A methionine sits in the middle of the binding site on the Mini-circle protein from Actinomycetota, on a largely nonpolar stretch of helix flanked by loops.

Target sequence: MDPVLPDLDLDRRDEPRPDPDLRASLVAWLQHQRHEFQRKWRDLSPEQLAEWSIPPVELSVLGLVRHMQQMEHAYLSWGLGGGDRVEAYGDDDYAGGSAETAGEDLRLYLDEVARADAAIESTPTLETVGRGHGDPLGHTLIKMIDEYALHSGQAHMLRFAALGTLER

Starting 65-residue minibinder: MTAKEVIRELMQAALKYGVNPARFVRYLEDNEFVLLSSGNFRDKDGNVYSPLEVVQSFMEFEAKQ

Predicted structure:
């Protein structure tokens, strides 16, 4: 597994500045949320990524990554862009990961984010409905921001438990 | 208990009481909680809490918002 993620700006931490263009604001907030989520992986070993750090809850940081990969695909890449719907993990997103799969899971997530961004860029307005799911882009962006806010909090709690510290 | 076990206990208590994960983590960070060798936590003001008391203090803070 390769622990170094290429070209990821893990130090971007400030909230987006206000923007009167609502689409630009929503896209900036989605990117902010993605970065907040990705910061929770920082310096975790593959074993720590895959650990159920708060038993008996069957949840790991890696499980959240796998879940968010599927959400990026379902709501953005496929949901907006159409084409073949591919469930990388099916029902095993949360439970199926391990230290051995962590590198590939992280790469699949980052690749999906890139495809999701391309799908957003190809969707002309917030009112345009996605070719896959049929929901407006604006609704979909808000949904994804909401999903990331919840799951980043979960990832942060898991990170603290995995590291055994409340230091970032 | 080890540091890892104490932090786990804290997070288990938080989840048992249904706290919002993001708000709870922010609360921990804003108040600069640190783990003590006793297995208790100290905030930035010097107050000392058991793991359950940290969660209770968060819930009291939330109730005043």
């Amino acid at each position: 597994m390769d622990p170094v993620l290429p070209d990821l700006d893990l130090d971007r931490r400030d909230e987006p500045r206000p923007d009167p263009d609502l689409r630009a604001s929503l896209v900036a907030w989605l990117q902010h949320q993605r970065h907040e989520f990705q910061r929770k992986w920082r310096d975790l070993s593959p074993e720590q990524l895959a650990e159920w750090s708060i038993p008996p809850v069957e949840l790991s940081v890696l499980g959240l990554v796998r879940h968010m990969q599927q959400m990026e695909h379902a709501y953005l890449s496929w949901g907006l862009g159409g084409g073949d719907r591919v469930e990388a993990y099916g029902d095993d997103d949360y439970a199926g990961g391990s230290a051995e799969t962590a590198g590939e899971d992280l790469r699949l997530y980052l690749d999906e984010v890139a495809r999701a961004d391309a799908a957003i860029e190809s969707t002309p307005t917030l009112e345009t409905v996605g070719r896959g799911h049929g929901d407006p882009l604006g609704h979909t962006l808000i949904k994804m921001i909401d999903e990331y806010a919840l799951h980043s909090g979960q990832a942060h709690m898991l990170r603290f438990a995995a590291l055994g510290t409340l230091e970032r | 208990m080890t540091a890892k076990e104490v932090i786990r206990e804290l997070m288990q208590a938080a989840l048992k009481y249904g706290v919002n994960p993001a708000r709870f983590v922010r609360y921990l960070e804003d108040n600069e909680f640190v783990l003590l060798s006793s297995g208790n936590f100290r905030d930035k003001d010097g107050n000392v809490y058991s793991p359950l008391e940290v969660v209770q203090s968060f819930m009291e803070f939330e109730a005043k918002q």

All structures and outcomes here are computed predictions, untested by experiment. Residues belong to the binder unless marked as the target's.

Problem: What happens to binding with A to L at position 13 and V to A at position 25?

Solution: It probably deteriorates. V25, on helix 2, rests against target H156 and M157, whereas alanine reaches only the histidine. Position 13 makes no steady contact either way, so lost packing at 25 is the likelier cause, though neither mutation is isolated.

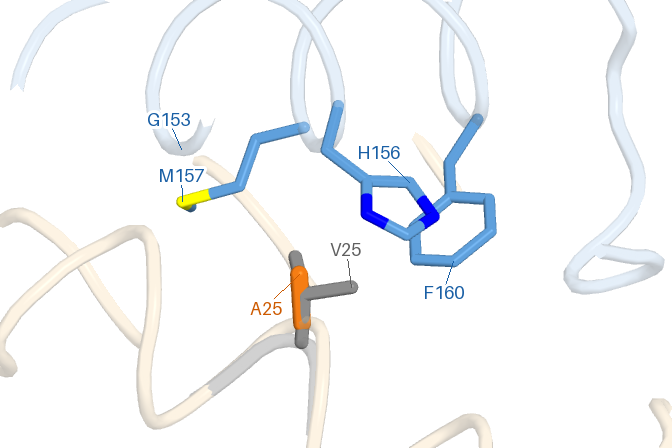
V to A at position 25 beside target H156 and M157, with the old side chain gray, the new one orange and target residues blue. The close-ups each come from a single predicted structure, whose polar contacts are dashed; the text goes by what most predictions agree on, which may be fewer bonds.

Problem: If the running best acquires I to F at position 7, which way does binding move?

Solution: Sharply downward, most likely. I7, on helix 1, nestles among target F160, A161, G164, T165 and L166. The mutant cannot be placed reliably, perhaps because the ring is too bulky.

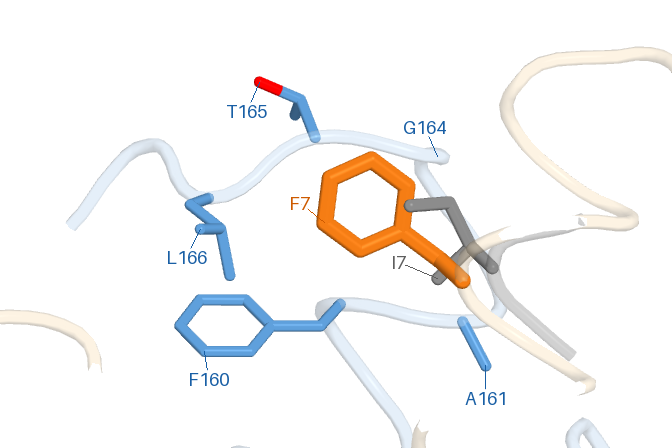
I to F at position 7, near target F160 and L166.

Problem: Could you say whether A to S at position 22 is favourable?

Solution: It is predicted to be neutral. This loop alanine grazes target A149 and G153, and serine hydrogen-bonds to their backbones. Those bonds may only repay the cost of shedding water. Alanine stays.

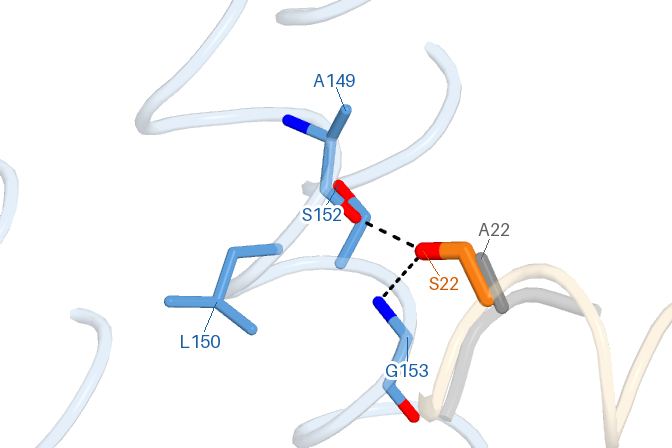
A to S at position 22, near target A149 and G153.

Problem: Do R to N at position 8 and F to L at position 24 make a better binder?

Solution: No, a far worse one is predicted. R8 leans on target P55 and F24 brushes target M157. The mutant has no dependable binding arrangement, and either mutation could be responsible.

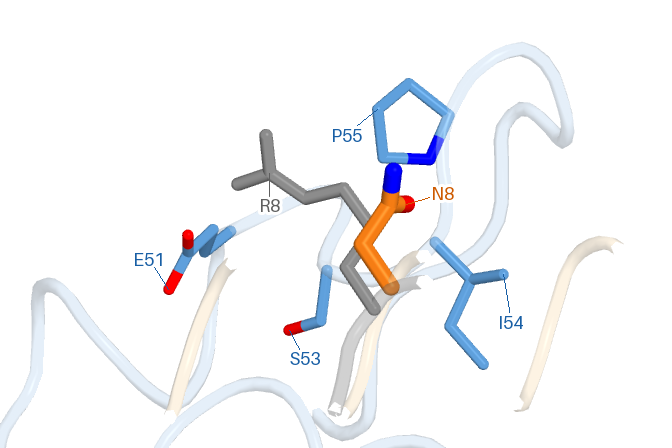
R to N at position 8, overlaid on the earlier design's pose, near target S53 and P55.

Problem: What happens to binding with I to W at position 7 and F to V at position 33?

Solution: It probably deteriorates greatly, and the mutant's placement is uncertain. F33, in a loop, only skims target L166, while I7 is closely surrounded. As with phenylalanine, crowding at position 7 is plausible.

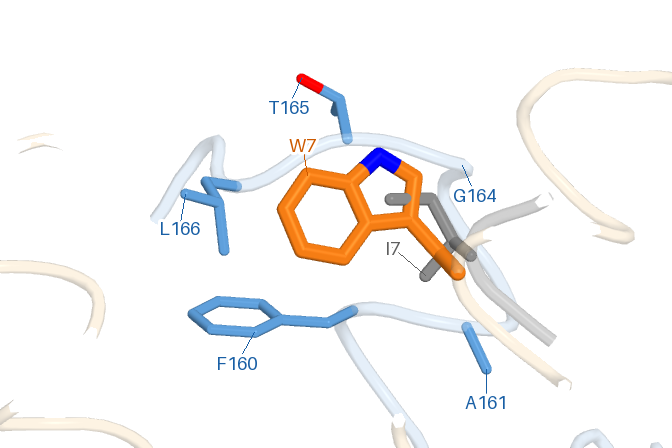
I to W at position 7, near target F160, G164 and L166.

Problem: Given R to E at position 8 and Q to V at position 12, where does binding go?

Solution: Far downward, most likely, with no convincing docked structure. Originally R8 touches target P55, while Q12 meets target I54 and hydrogen-bonds to the backbone of target P55. Valine's side chain cannot form that bond, and glutamate may repel target E51, but their effects cannot be separated.

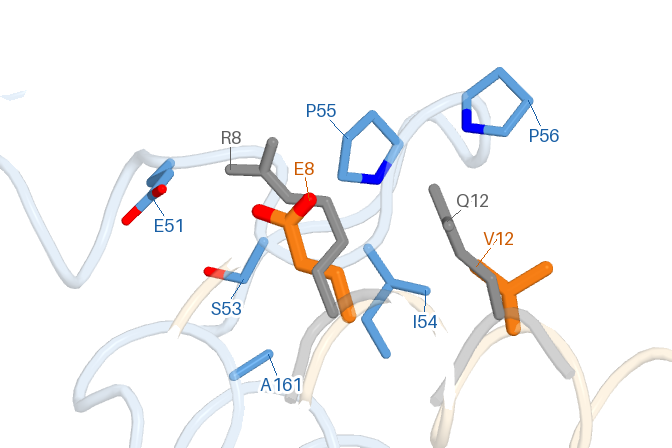
R to E at position 8 and Q to V at position 12, near target E51, I54 and P55.

Problem: Is I to M at position 7 a favourable change?

Solution: No, it is predicted to be unfavourable. Methionine keeps most of isoleucine's neighbours but loses target A161, and L10 parts from target L166. A longer, flexible chain may fit less snugly than a branched one.

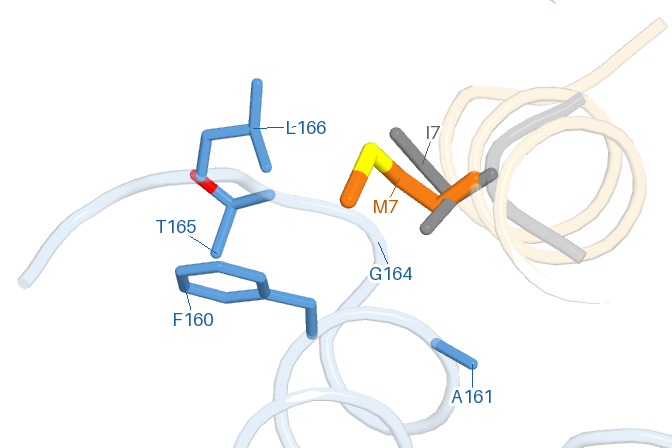
I to M at position 7, near target F160, A161 and L166.

Problem: Does F to V at position 33 alone make a better binder?

Solution: No, predicted binding is about the same. Either residue only skims target L166, although L15 gains contact with target V57. This points to tryptophan as the trouble in the earlier pairing. The starting design remains the running best.

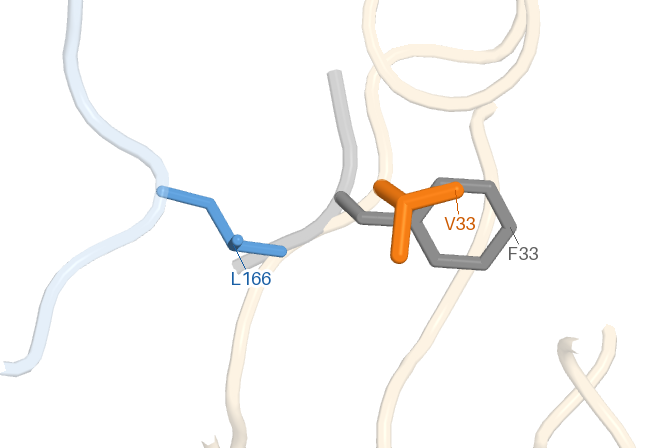
F to V at position 33, near target L166.

Problem: What happens to binding with V to P at position 25?

Solution: It probably improves. Proline retains target H156 and M157 and adds target G153. E29 also gains target H156, although L10 loses target L166 and P21 loses target M157. Proline's compact ring may fit closely against the glycine while steadying the early part of helix 2. This mutant becomes the running best.

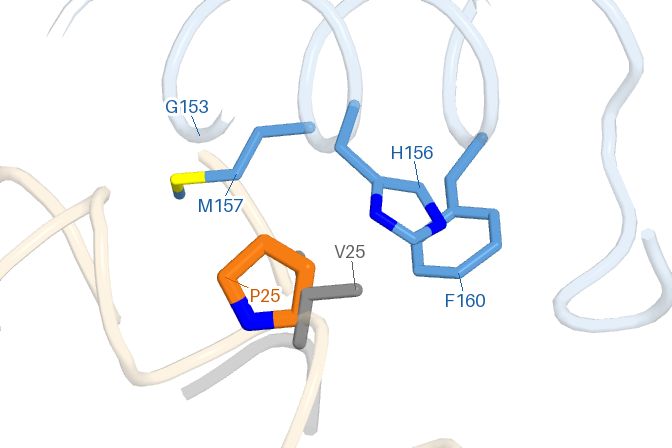
V to P at position 25, near target G153, H156 and M157.

Problem: If the running best acquires R to Q at position 8 and Q to E at position 56, which way does binding move?

Solution: Upward, most likely. Position 8 trades contact with target P55 for a hydrogen bond to the backbone of target S53. Position 56, on helix 3, has no lasting contact before or after. The new bond is a plausible but unproven cause, and both mutations carry forward.

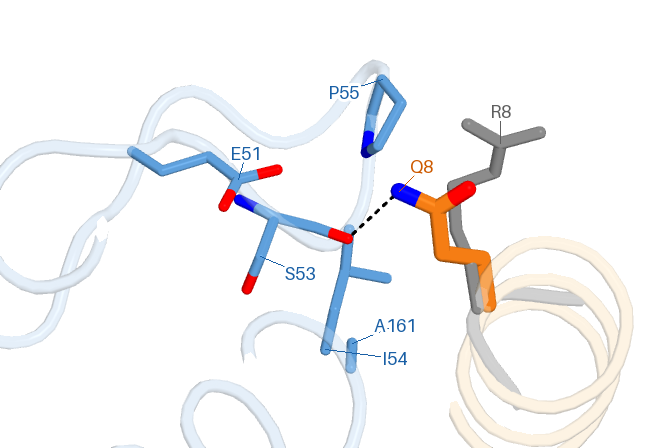
R to Q at position 8, near target S53 and P55.

Problem: Could you say whether L to F at position 15 is favourable?

Solution: Yes, it is predicted to be. On helix 1, phenylalanine keeps leucine's contacts with target I54 and M157 and also reaches target V57. Meanwhile Q12 settles against target I54, and F24 against target M157. The ring seems to fill the nonpolar space between the target's loop and helix, and it is kept.

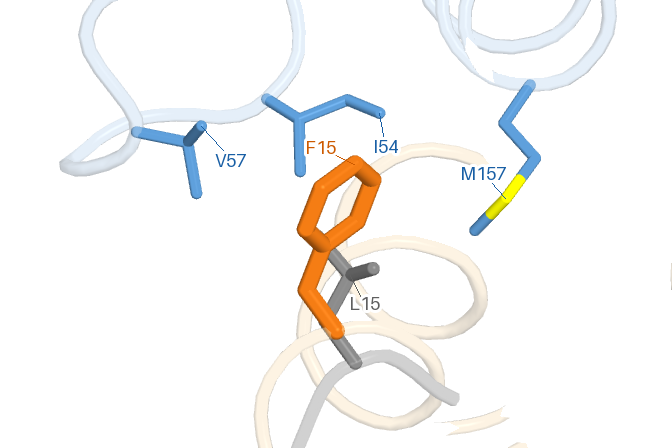
L to F at position 15, near target I54, V57 and M157.

Problem: Does L to F at position 10 make a better binder?

Solution: No, probably a worse one. Both side chains reach target L166 from helix 1. New contacts appear elsewhere, including M11 with target A161, but I7 loses target T165. The ring may disturb I7, though the contacts offer no clear explanation.

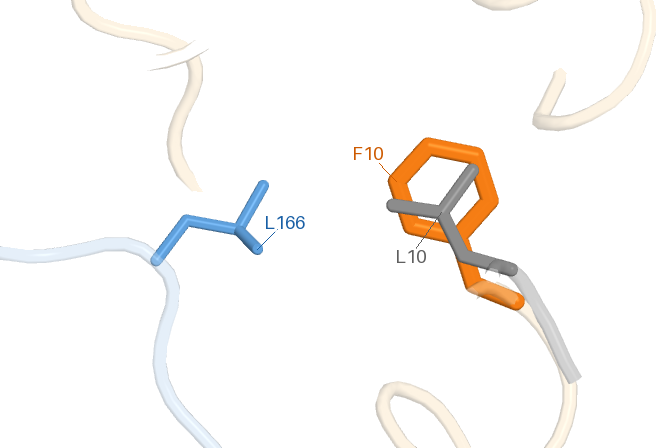
L to F at position 10, near target L166.

Problem: What happens to binding with P to N at position 21?

Solution: It probably deteriorates greatly. The loop proline lies against target L150, G153 and Q154. Asparagine hydrogen-bonds to target Q154 and touches target M157 but gives up the other two, and E29's salt bridge shifts from target R12 to R13. The new bond apparently cannot replace proline's shape and rigidity.

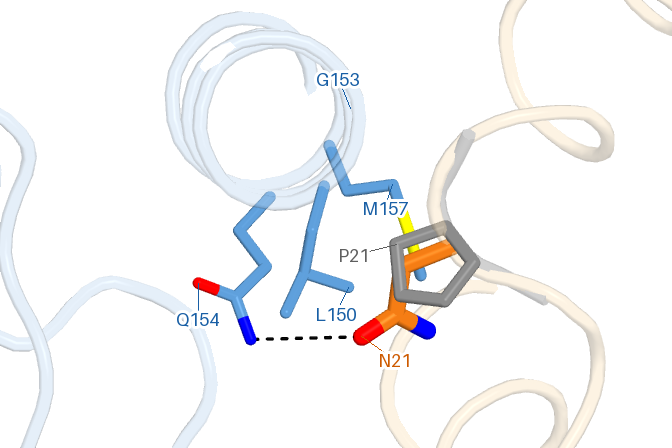
P to N at position 21, near target L150, G153 and Q154.

Problem: Given I to V at position 7, where does binding go?

Solution: Probably nowhere. Valine holds target F160, G164 and T165 but not L166, and K4 loses target G164. A smaller branched residue seems tolerable where longer or aromatic ones are not. Isoleucine stays.

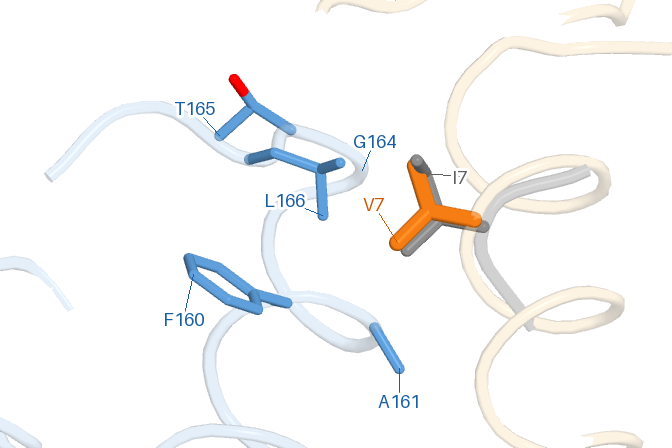
I to V at position 7, near target F160, G164, T165 and L166.

Problem: Is E to V at position 29, with L to V at position 35, favourable?

Solution: Yes, in the prediction. Position 29, on helix 2, gives up a salt bridge with target R12 and contact with target R168, and now just brushes target H156 and F160. Position 35, on strand 1, has no steady contact either way. I7 regains target A161, while K4 loses target A162 and L10 loses target L166. These contacts do not readily explain the gain. Both mutations are kept.

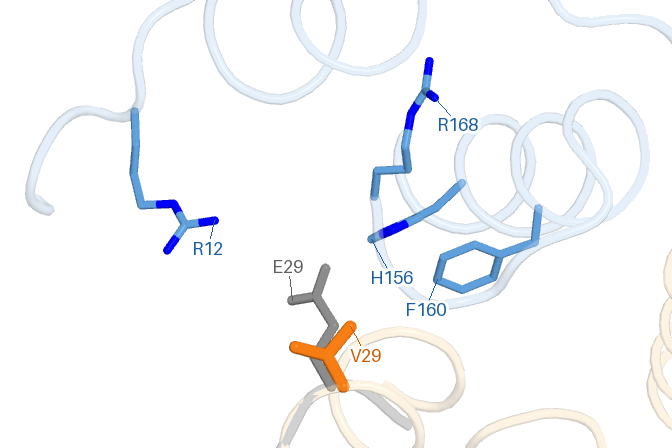
E to V at position 29, near target R12, H156, F160 and R168.

Problem: Do F to L at position 15 and A to R at position 22 make a better binder?

Solution: No, predicted binding is about level. Leucine loses target I54 and V57, keeping only target M157. Arginine keeps alanine's contact with target A149, adds target L150 and forms a salt bridge with target D146. Gain and loss may cancel, and neither mutation is adopted.

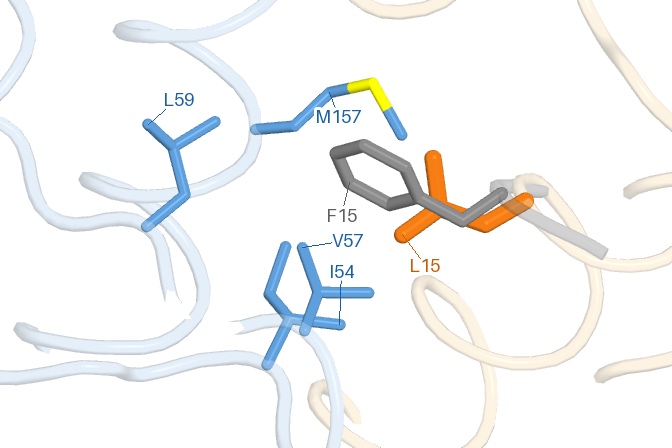
F to L at position 15, near target I54, V57 and M157.

The best design overall carries Q8, F15, P25, V29, V35 and E56. It is predicted to bind far better than the start, with a confidently modelled interface.

Final sequence: MTAKEVIQELMQAAFKYGVNPARFPRYLVDNEFVVLSSGNFRDKDGNVYSPLEVVESFMEFEAKQ

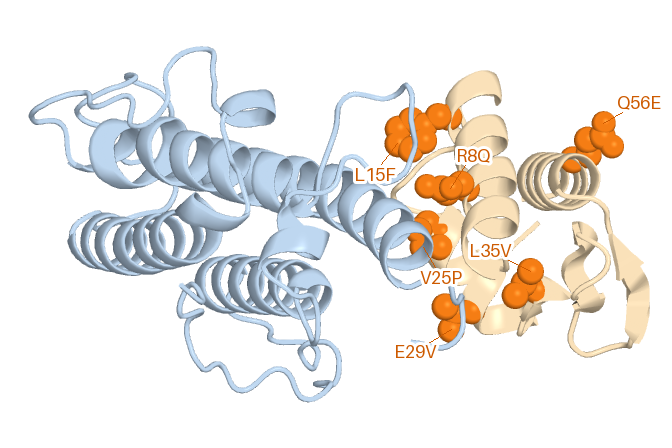
The final complex, with the target pale blue, the binder pale orange and side chains that differ from the start as orange spheres.

For this target, the predictions favour a nonpolar core with polar edges. Position 7 wants a compact branched residue, isoleucine or valine, against target F160, G164 and T165. M11 and an aromatic F15 span target I54 and M157, while prolines at 21 and 25 lie close around target G153. At the edge, K4 pairs with target E51, and glutamines at 8 and 12 hydrogen-bond to the backbone of target S53 and P55.

The predictions disfavour aromatics or methionine at 7, phenylalanine at 10 and asparagine at 21. Added polar contacts at 22 bring no clear benefit in the mutants tried, and the salt bridge at 29 appears dispensable.